Interviewer: A tryptophan on one of the target's helices is the bulkiest residue at this site. The target is a Bacteroidales zinc finger of the kind found in FPG and IleRS, possibly one domain of a larger protein, and its sequence is: MTTTFENSKGYKVLTLSAAEIKVWVRAKVCDRCGRKISSSGFYVGAVNLMYCPDCYEEWHATAPEKQELQCPRENSHLAKANEYIAEGLSDIKSTKK

The starting design is an 86-residue minibinder: PSEEEARRAYELRRILARGPSEEASSELRRILLRILMRMGVPNAELIAYNITEGPMDEETIEAIRRIAEGNVSPEYREELERRFLQ

This is the structural model for those sequences.
């Protein structure tokens, strides 16, 4: 399963492994730089964006402190992302490819 | 912003006007984010998020058009911040 953590600015972040990226339901690209993500991904629920590790660090360095009124759907986005990943991993187990 | 980026943003806005689409919203957000970042707009991530996650009202449609056209003066940048970061 993915791991969710709260970064130092209050944003909830879902870390994706290579296997979880393979079942990611959207384009497997970094939303900032456009490059393909294959080894590690960082999904930021408050802004509904997927980052590669380098772009996540750049975003985190300059992001404002999270303000709850600006991020009302953060938990909903994280829950949906986890649901998609869990479904994708289950499908792989069921079909064996 | 490139001509292709603008054309795609307009297409995605039309798709979203017909109903919610996670795929269209995600792609539009990515396009707007890249344009805003190239312009040096602060808080581009939250602005792009709020544009694509909110209703497709007249203010949102105008924001998409201006960003896609590269028509974001310093005065309009303040308007983006006021509308989409409040």
């Amino acid at each position: 399963m993915t791991t969710t953590f709260e970064n130092s600015k209050g944003y909830k972040v879902l870390t994706l492994s290579a296997a979880e990226i393979k079942v990611w339901v959207r384009a497997k690209v970094c939303d900032r730089c456009g490059r393909k993500i294959s080894s590690s991904g960082f999904y930021v629920g408050a802004v509904n964006l997927m980052y590669c590790p380098d772009c996540y660090e750049e975003w985190h360095a300059t992001a404002p402190e999270k303000q709850e009124l600006q991020c009302p759907r953060e938990n909903s986005h994280l829950a949906k992302a986890n649901e998609y990943i869990a479904e994708g991993l289950s499908d792989i187990k069921s079909t064996k490819k | 912003p490139s001509e292709e980026e603008a054309r795609r943003a307009y297409e995605l806005r039309r798709i979203l006007a017909r109903g919610p689409s996670e795929e269209a919203s995600s792609e539009l957000r990515r396009i707007l984010l890249r344009i805003l970042m190239r312009m040096g707009v602060p808080n581009a991530e939250l602005i792009a998020y709020n544009i694509t996650e909110g209703p497709m009202d007249e203010e949102t449609i105008e924001a998409i058009r201006r960003i896609a056209e590269g028509n974001v003066s310093p005065e309009y940048r303040e308007e983006l911040e006021r509308r989409f970061l409040q």

How do the two meet?

Designer: Mainly through the binder's second and third helices, which face the target's loops, strands and helices, including that Trp59. Every structure and binding effect here is a computed prediction, and none is an experimental measurement. Each variant makes changes to the parent, the best binder so far, and is compared with it.

Interviewer: Would you expect Glu22Thr with Ser26Asp, both in helix 2, to loosen the binder's hold?

Designer: Yes, the predicted hold is far looser, with no reliable pose. In the parent, Glu22 forms a salt bridge with target Arg26 and a hydrogen bond to target Asn48, while Ser26 only grazes that arginine. Threonine cannot keep the salt bridge, but either change could be responsible.

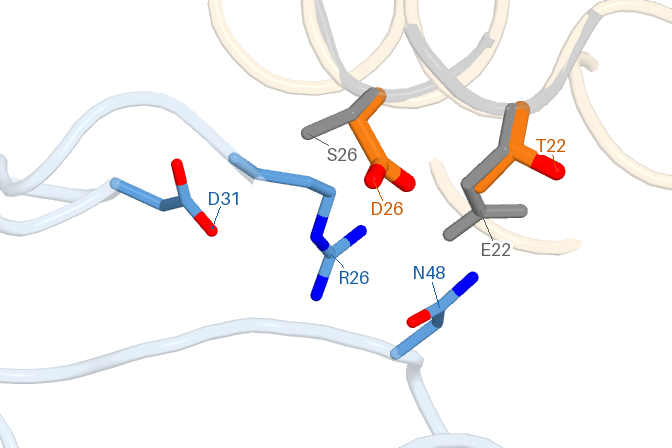
Glu22Thr and Ser26Asp laid onto the parent's pose near target Arg26, Asp31 and Asn48, with old side chains gray, new ones orange and target residues blue. The close-ups each come from a single predicted structure, whose polar contacts are dashed; only those that persist from model to model count as bonds in the text.

Interviewer: How would Leu46Phe, in helix 3, change engagement with the target?

Designer: It strengthens predicted engagement and becomes the parent. Leucine rests against target Gln70, whereas phenylalanine also reaches target Tyr11, Val47 and Pro64. The broader ring probably covers this largely nonpolar patch better, outweighing a lost backbone hydrogen bond between binder Leu85 and target Gln70.

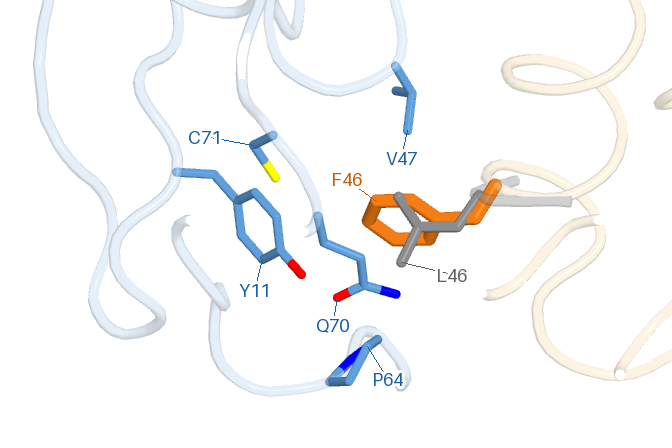
Leu46Phe with target Tyr11, Val47, Pro64, Gln70 and Cys71.

Interviewer: Does Met37Gln, in helix 2, leave binding intact?

Designer: No, it impairs predicted binding. Both side chains lie against target Arg32, and binder Phe46 even gains contact with target Leu69, so the contacts don't explain the decline. Perhaps methionine suits the arginine's hydrocarbon stem better than a polar amide does.

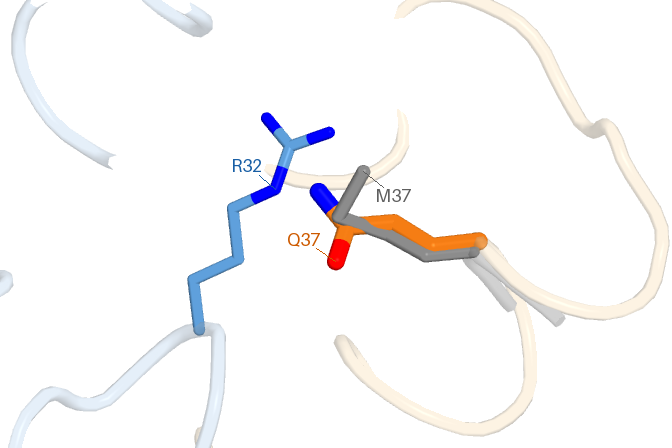
Met37Gln beside target Arg32.

Interviewer: Would you expect Glu22Asp with Tyr49His to loosen the hold?

Designer: No, the pair tightens the modelled hold, and both changes are carried forward. Asp22 keeps the salt bridge to target Arg26 but gives up the hydrogen bond to target Asn48. In helix 3, His49 retains tyrosine's packing on target Val47 and hydrogen bond to target His77, while letting go of target Asn48 and Arg73. Binder Glu45 gains contact with target Val47, and binder Phe46 with target Leu69. Smaller side chains may let the helix settle better, though neither change can be credited alone.

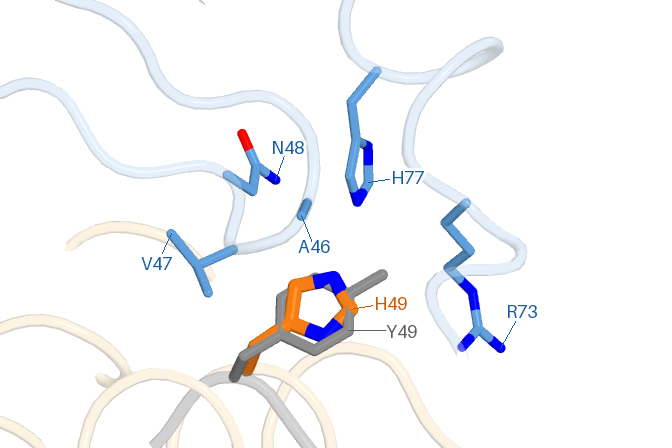
Tyr49His with target Ala46, Val47, Asn48, Arg73 and His77.

Interviewer: How would Leu85Ala, in the binder's tail, affect engagement?

Designer: It weakens predicted engagement. Leucine only brushes target Leu69, and alanine makes no lasting contact. That is little to lose, so leucine may also help support the binder's own structure.

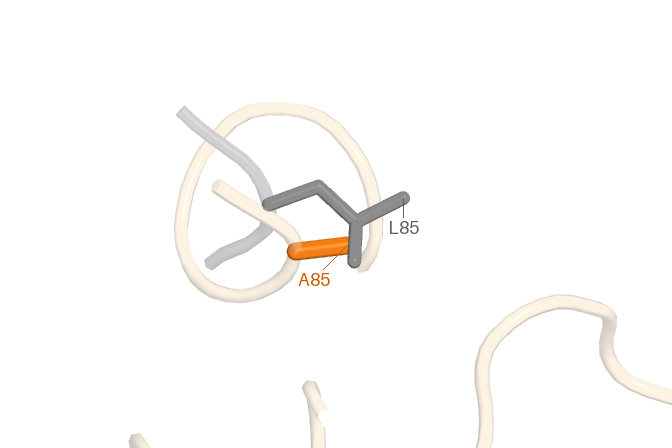
Leu85Ala, with no target residue close enough to be drawn.

Interviewer: Do Glu53Tyr and Leu85Phe together leave binding intact?

Designer: No, predicted binding is severely impaired, and no trustworthy pose emerges. The parent's Glu53, in helix 3, hydrogen-bonds to target Asn48 and both packs against target Arg73 and makes a backbone hydrogen bond with it. Leu85 is peripheral. A bulky ring in that polar network seems the likelier problem, but this pair cannot settle it.

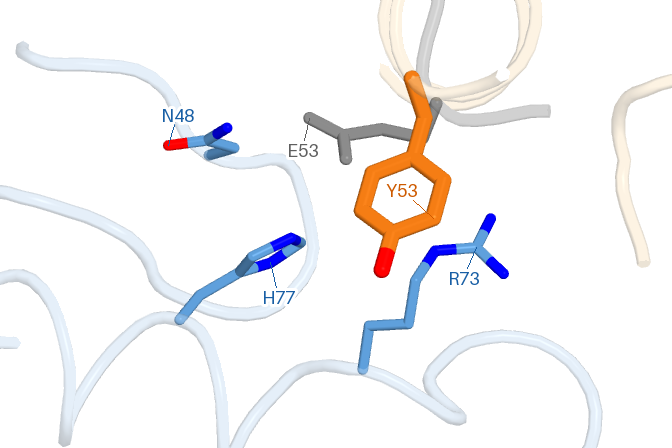
Glu53Tyr with target Asn48, Arg73 and His77.

Interviewer: Would you expect Glu45Ile, in helix 3, to loosen the hold?

Designer: Yes, the predicted hold loosens greatly, leaving no dependable pose. Glu45 lies against target Val47, Leu49 and Trp59, which might seem to invite a hydrophobic residue. But isoleucine removes the charge and branches close to the backbone, and either could be unsuitable here.

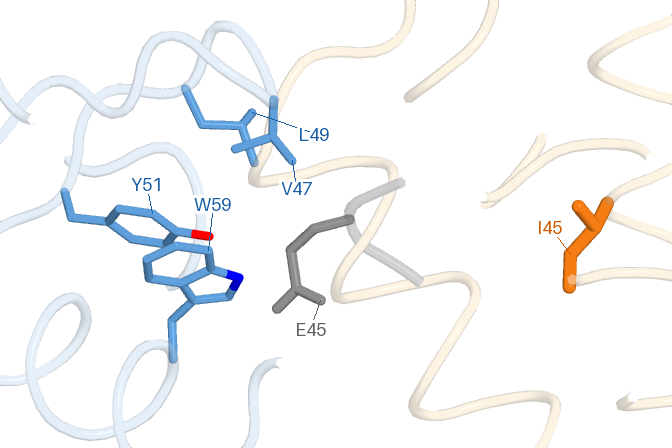
Glu45Ile laid onto the parent's pose near target Val47, Leu49, Tyr51 and Trp59.

Interviewer: What would Arg34Leu, in helix 2, do to engagement?

Designer: It sharply weakens modelled engagement. Arginine skims the target loop from Asp31 to Gly34, while leucine only skims target Arg32. Binder Phe46 gains target Trp59, but binder Asp22 loses its salt bridge to target Arg26. Such light local contacts hardly account for the drop, although a long, positive side chain may suit the loop's aspartate and backbone oxygens.

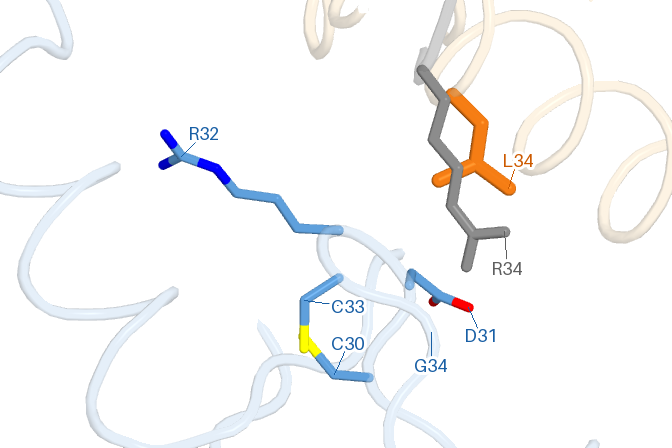
Arg34Leu beside the target loop from Cys30 to Gly34.

Interviewer: Does binding survive Arg30Lys with Phe46Leu?

Designer: No, predicted binding deteriorates badly, without a convincing pose. The parent's Arg30, in helix 2, packs against target Val29 and Asp31 and forms a salt bridge with the latter. Lysine keeps the charge but lacks arginine's flat, hydrogen-bonding head. Returning to leucine removes the ring that covers target Tyr11, Val47, Pro64 and Leu69. That reverses an earlier gain, so the cost of lysine itself is unclear.

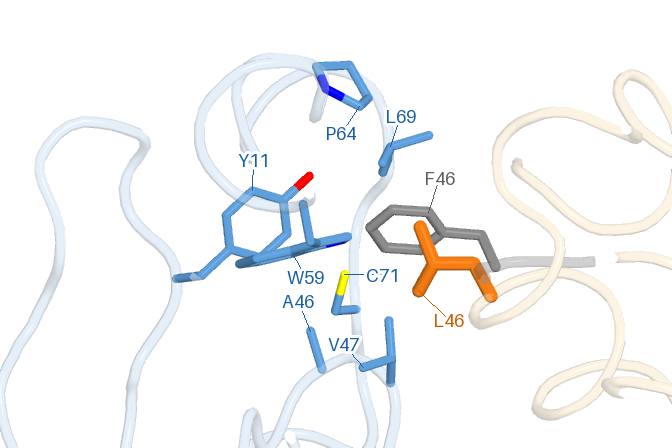
Phe46Leu with target residues including Tyr11, Val47, Trp59, Pro64 and Leu69.

Interviewer: Would you expect Leu33Phe, in helix 2, to loosen the hold?

Designer: Yes, the computed hold is much looser, and the pose becomes uncertain. Binder Leu33 nestles against target Leu49. Phenylalanine is also hydrophobic, so shape is the likely issue: this spot may have no room for a rigid ring.

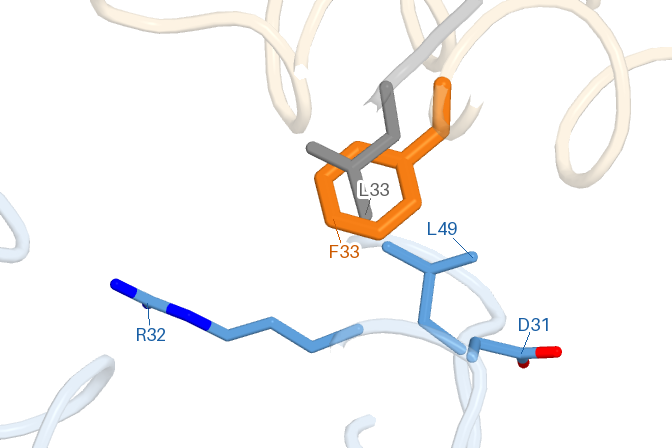
Leu33Phe with target Asp31, Arg32 and Leu49.

Interviewer: How would Phe46Glu alter engagement?

Designer: It greatly weakens predicted engagement, and no reliable pose remains. The parent's ring sits on target Tyr11, Val47, Pro64 and Leu69. Glutamate would offer less nonpolar surface and press a charge against residues that cannot neutralize it.

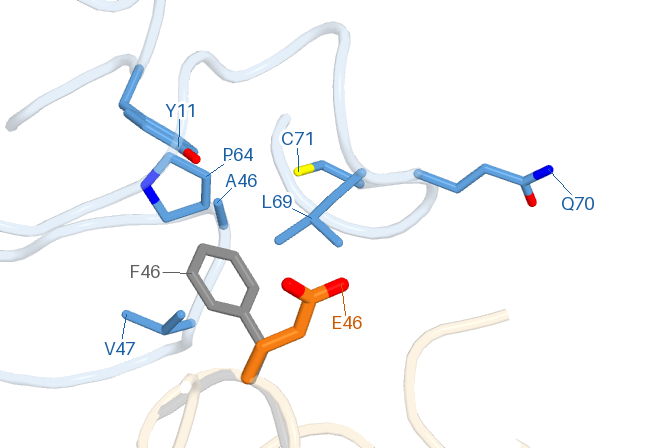
Phe46Glu laid onto the parent's pose near target residues including Tyr11, Val47, Pro64 and Leu69.

Interviewer: Does Glu53Tyr on its own leave binding intact?

Designer: No, it heavily impairs predicted binding. Tyrosine still leans on target Arg73, but the hydrogen bonds to that residue and to target Asn48 disappear. Binder Arg29 also loses its hydrogen bond to the backbone of target Asn48. The ring seems to disturb the surrounding polar network, and it is damaging even without Leu85Phe.

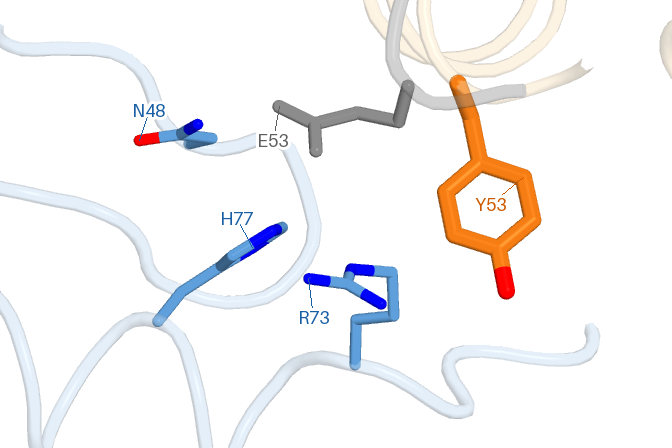
Glu53Tyr alone, with target Asn48, Arg73 and His77.

Interviewer: Would you expect Phe46His with His49Phe to loosen the hold?

Designer: Yes, the modelled hold is far weaker, with no credible pose. The swap puts a smaller, more polar ring where Phe46 covers the nonpolar patch. It also replaces His49 with a ring that cannot hydrogen-bond to target His77. Both are plausible costs, and their shares are unknown.

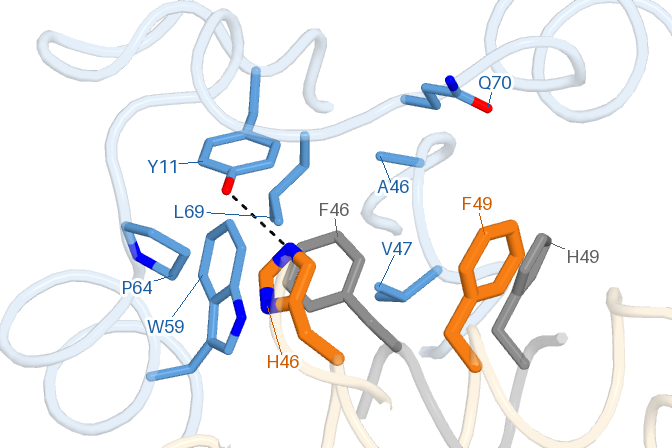
Phe46His and His49Phe with target residues including Tyr11, Val47, Trp59 and Pro64.

Interviewer: How would Ser26Glu with Arg29His, both in helix 2, change engagement?

Designer: They weaken predicted engagement. Glu26 turns serine's simple contact with target Arg26 into a salt bridge, but binder Asp22 loses its own. Replacing Arg29 removes a positive charge near that target arginine, yet histidine keeps only the packing on target Leu49 and loses the contact and backbone hydrogen bond with target Asn48. Binder Glu53 loses its bond to that asparagine too. These losses apparently outweigh binder Glu45's new hydrogen bond to target Tyr51 and binder Phe46's new contact with target Trp59.

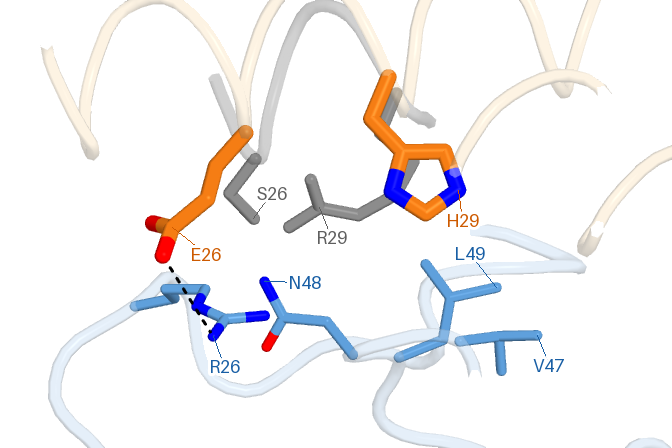
Arg29His and Ser26Glu with target Arg26, Val47, Asn48 and Leu49.

Interviewer: Do Met37Trp and Glu45Trp leave binding intact?

Designer: No, predicted binding suffers greatly, and the pose is unresolved. The parent's Met37 rests on target Arg32, and its Glu45 on target Val47, Leu49 and Trp59. Such large rings could crowd the interface, and the acid is gone as well, but the effects cannot be separated.

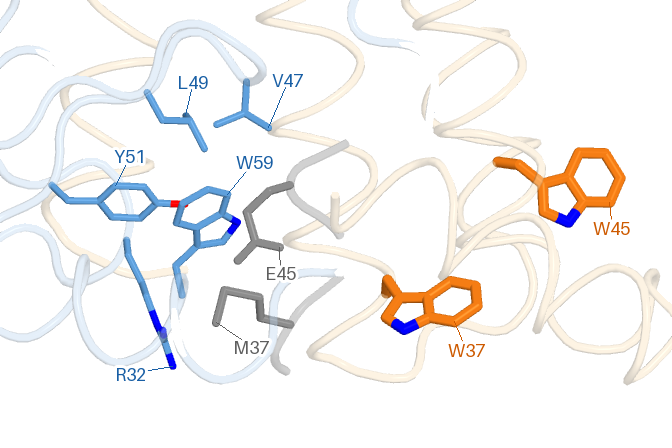
Glu45Trp and Met37Trp laid onto the parent's pose near target Arg32, Val47, Leu49, Tyr51 and Trp59.

Interviewer: Would you expect Glu45His with His49Phe to loosen the hold?

Designer: Yes, the predicted hold loosens drastically, again without a reliable pose. A ring replaces the acid beside target Trp59, and phenylalanine could pack on target Val47 but cannot keep the hydrogen bond to target His77. Either might be enough to explain it.

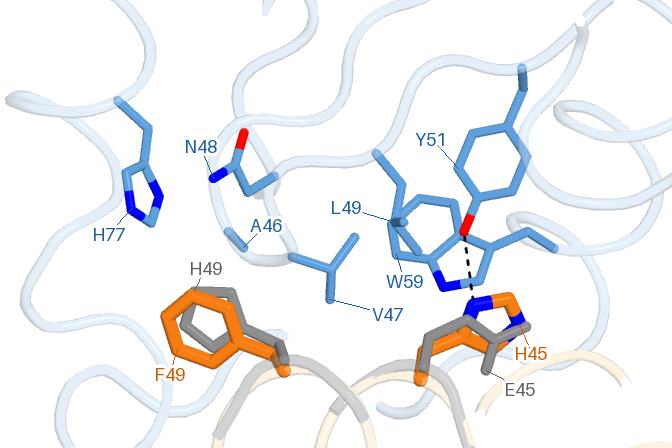
Glu45His and His49Phe with target residues including Val47, Leu49, Tyr51, Trp59 and His77.

Interviewer: How would Glu45Asp change engagement?

Designer: It strengthens predicted engagement and becomes the parent. Aspartate gives up glutamate's contact with target Val47, keeps target Leu49 and Trp59, and adds a salt bridge to target Arg32 and a hydrogen bond to target Tyr51. Binder Arg34 now hydrogen-bonds to the backbone of target Asp31, and binder Phe46 reaches target Trp59. The shorter side chain seems to place its charge better, which fits the poor showing of every variant lacking an acid here.

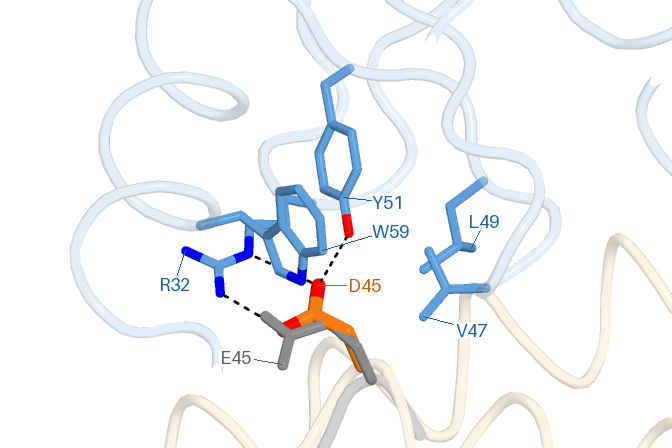
Glu45Asp with target Arg32, Val47, Leu49, Tyr51 and Trp59.

Interviewer: Which design is best overall?

Designer: That one, carrying Glu22Asp, Glu45Asp, Leu46Phe and Tyr49His. It is predicted to bind far better than the start, with a confidently modelled interface. Its sequence is: PSEEEARRAYELRRILARGPSDEASSELRRILLRILMRMGVPNADFIAHNITEGPMDEETIEAIRRIAEGNVSPEYREELERRFLQ

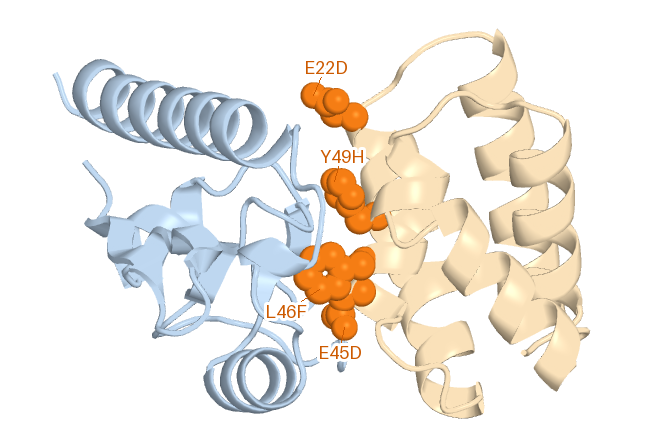
The final complex, with the target pale blue, the binder pale orange and side chains that differ from the start as orange spheres.

Interviewer: What does this target want from a binder?

Designer: On the binder's helix 3, the predictions favor phenylalanine at 46, covering target Tyr11, Val47, Trp59, Pro64 and Leu69, and a short acid at 45 for target Arg32 and Tyr51. They favor glutamate at 53 for target Asn48 and Arg73. Histidine at 49 supplies a hydrogen bond to target His77, though it arrives together with Asp22, which has no steady target contact in the final model.

On helix 2, they favor keeping arginines at 29, 30 and 34, facing target Asn48 and the loop around target Asp31, although only Arg34 is changed in isolation. Binder Leu33 and Met37 provide nonpolar packing against target Leu49 and Arg32, and the tail fares better with Leu85 than with alanine.

They argue against aromatic rings at binder positions 33 and 53, a charge at 46, and losing the acid at 45. A new salt bridge also appears to be a poor trade if it costs the hydrogen bonds around target Asn48.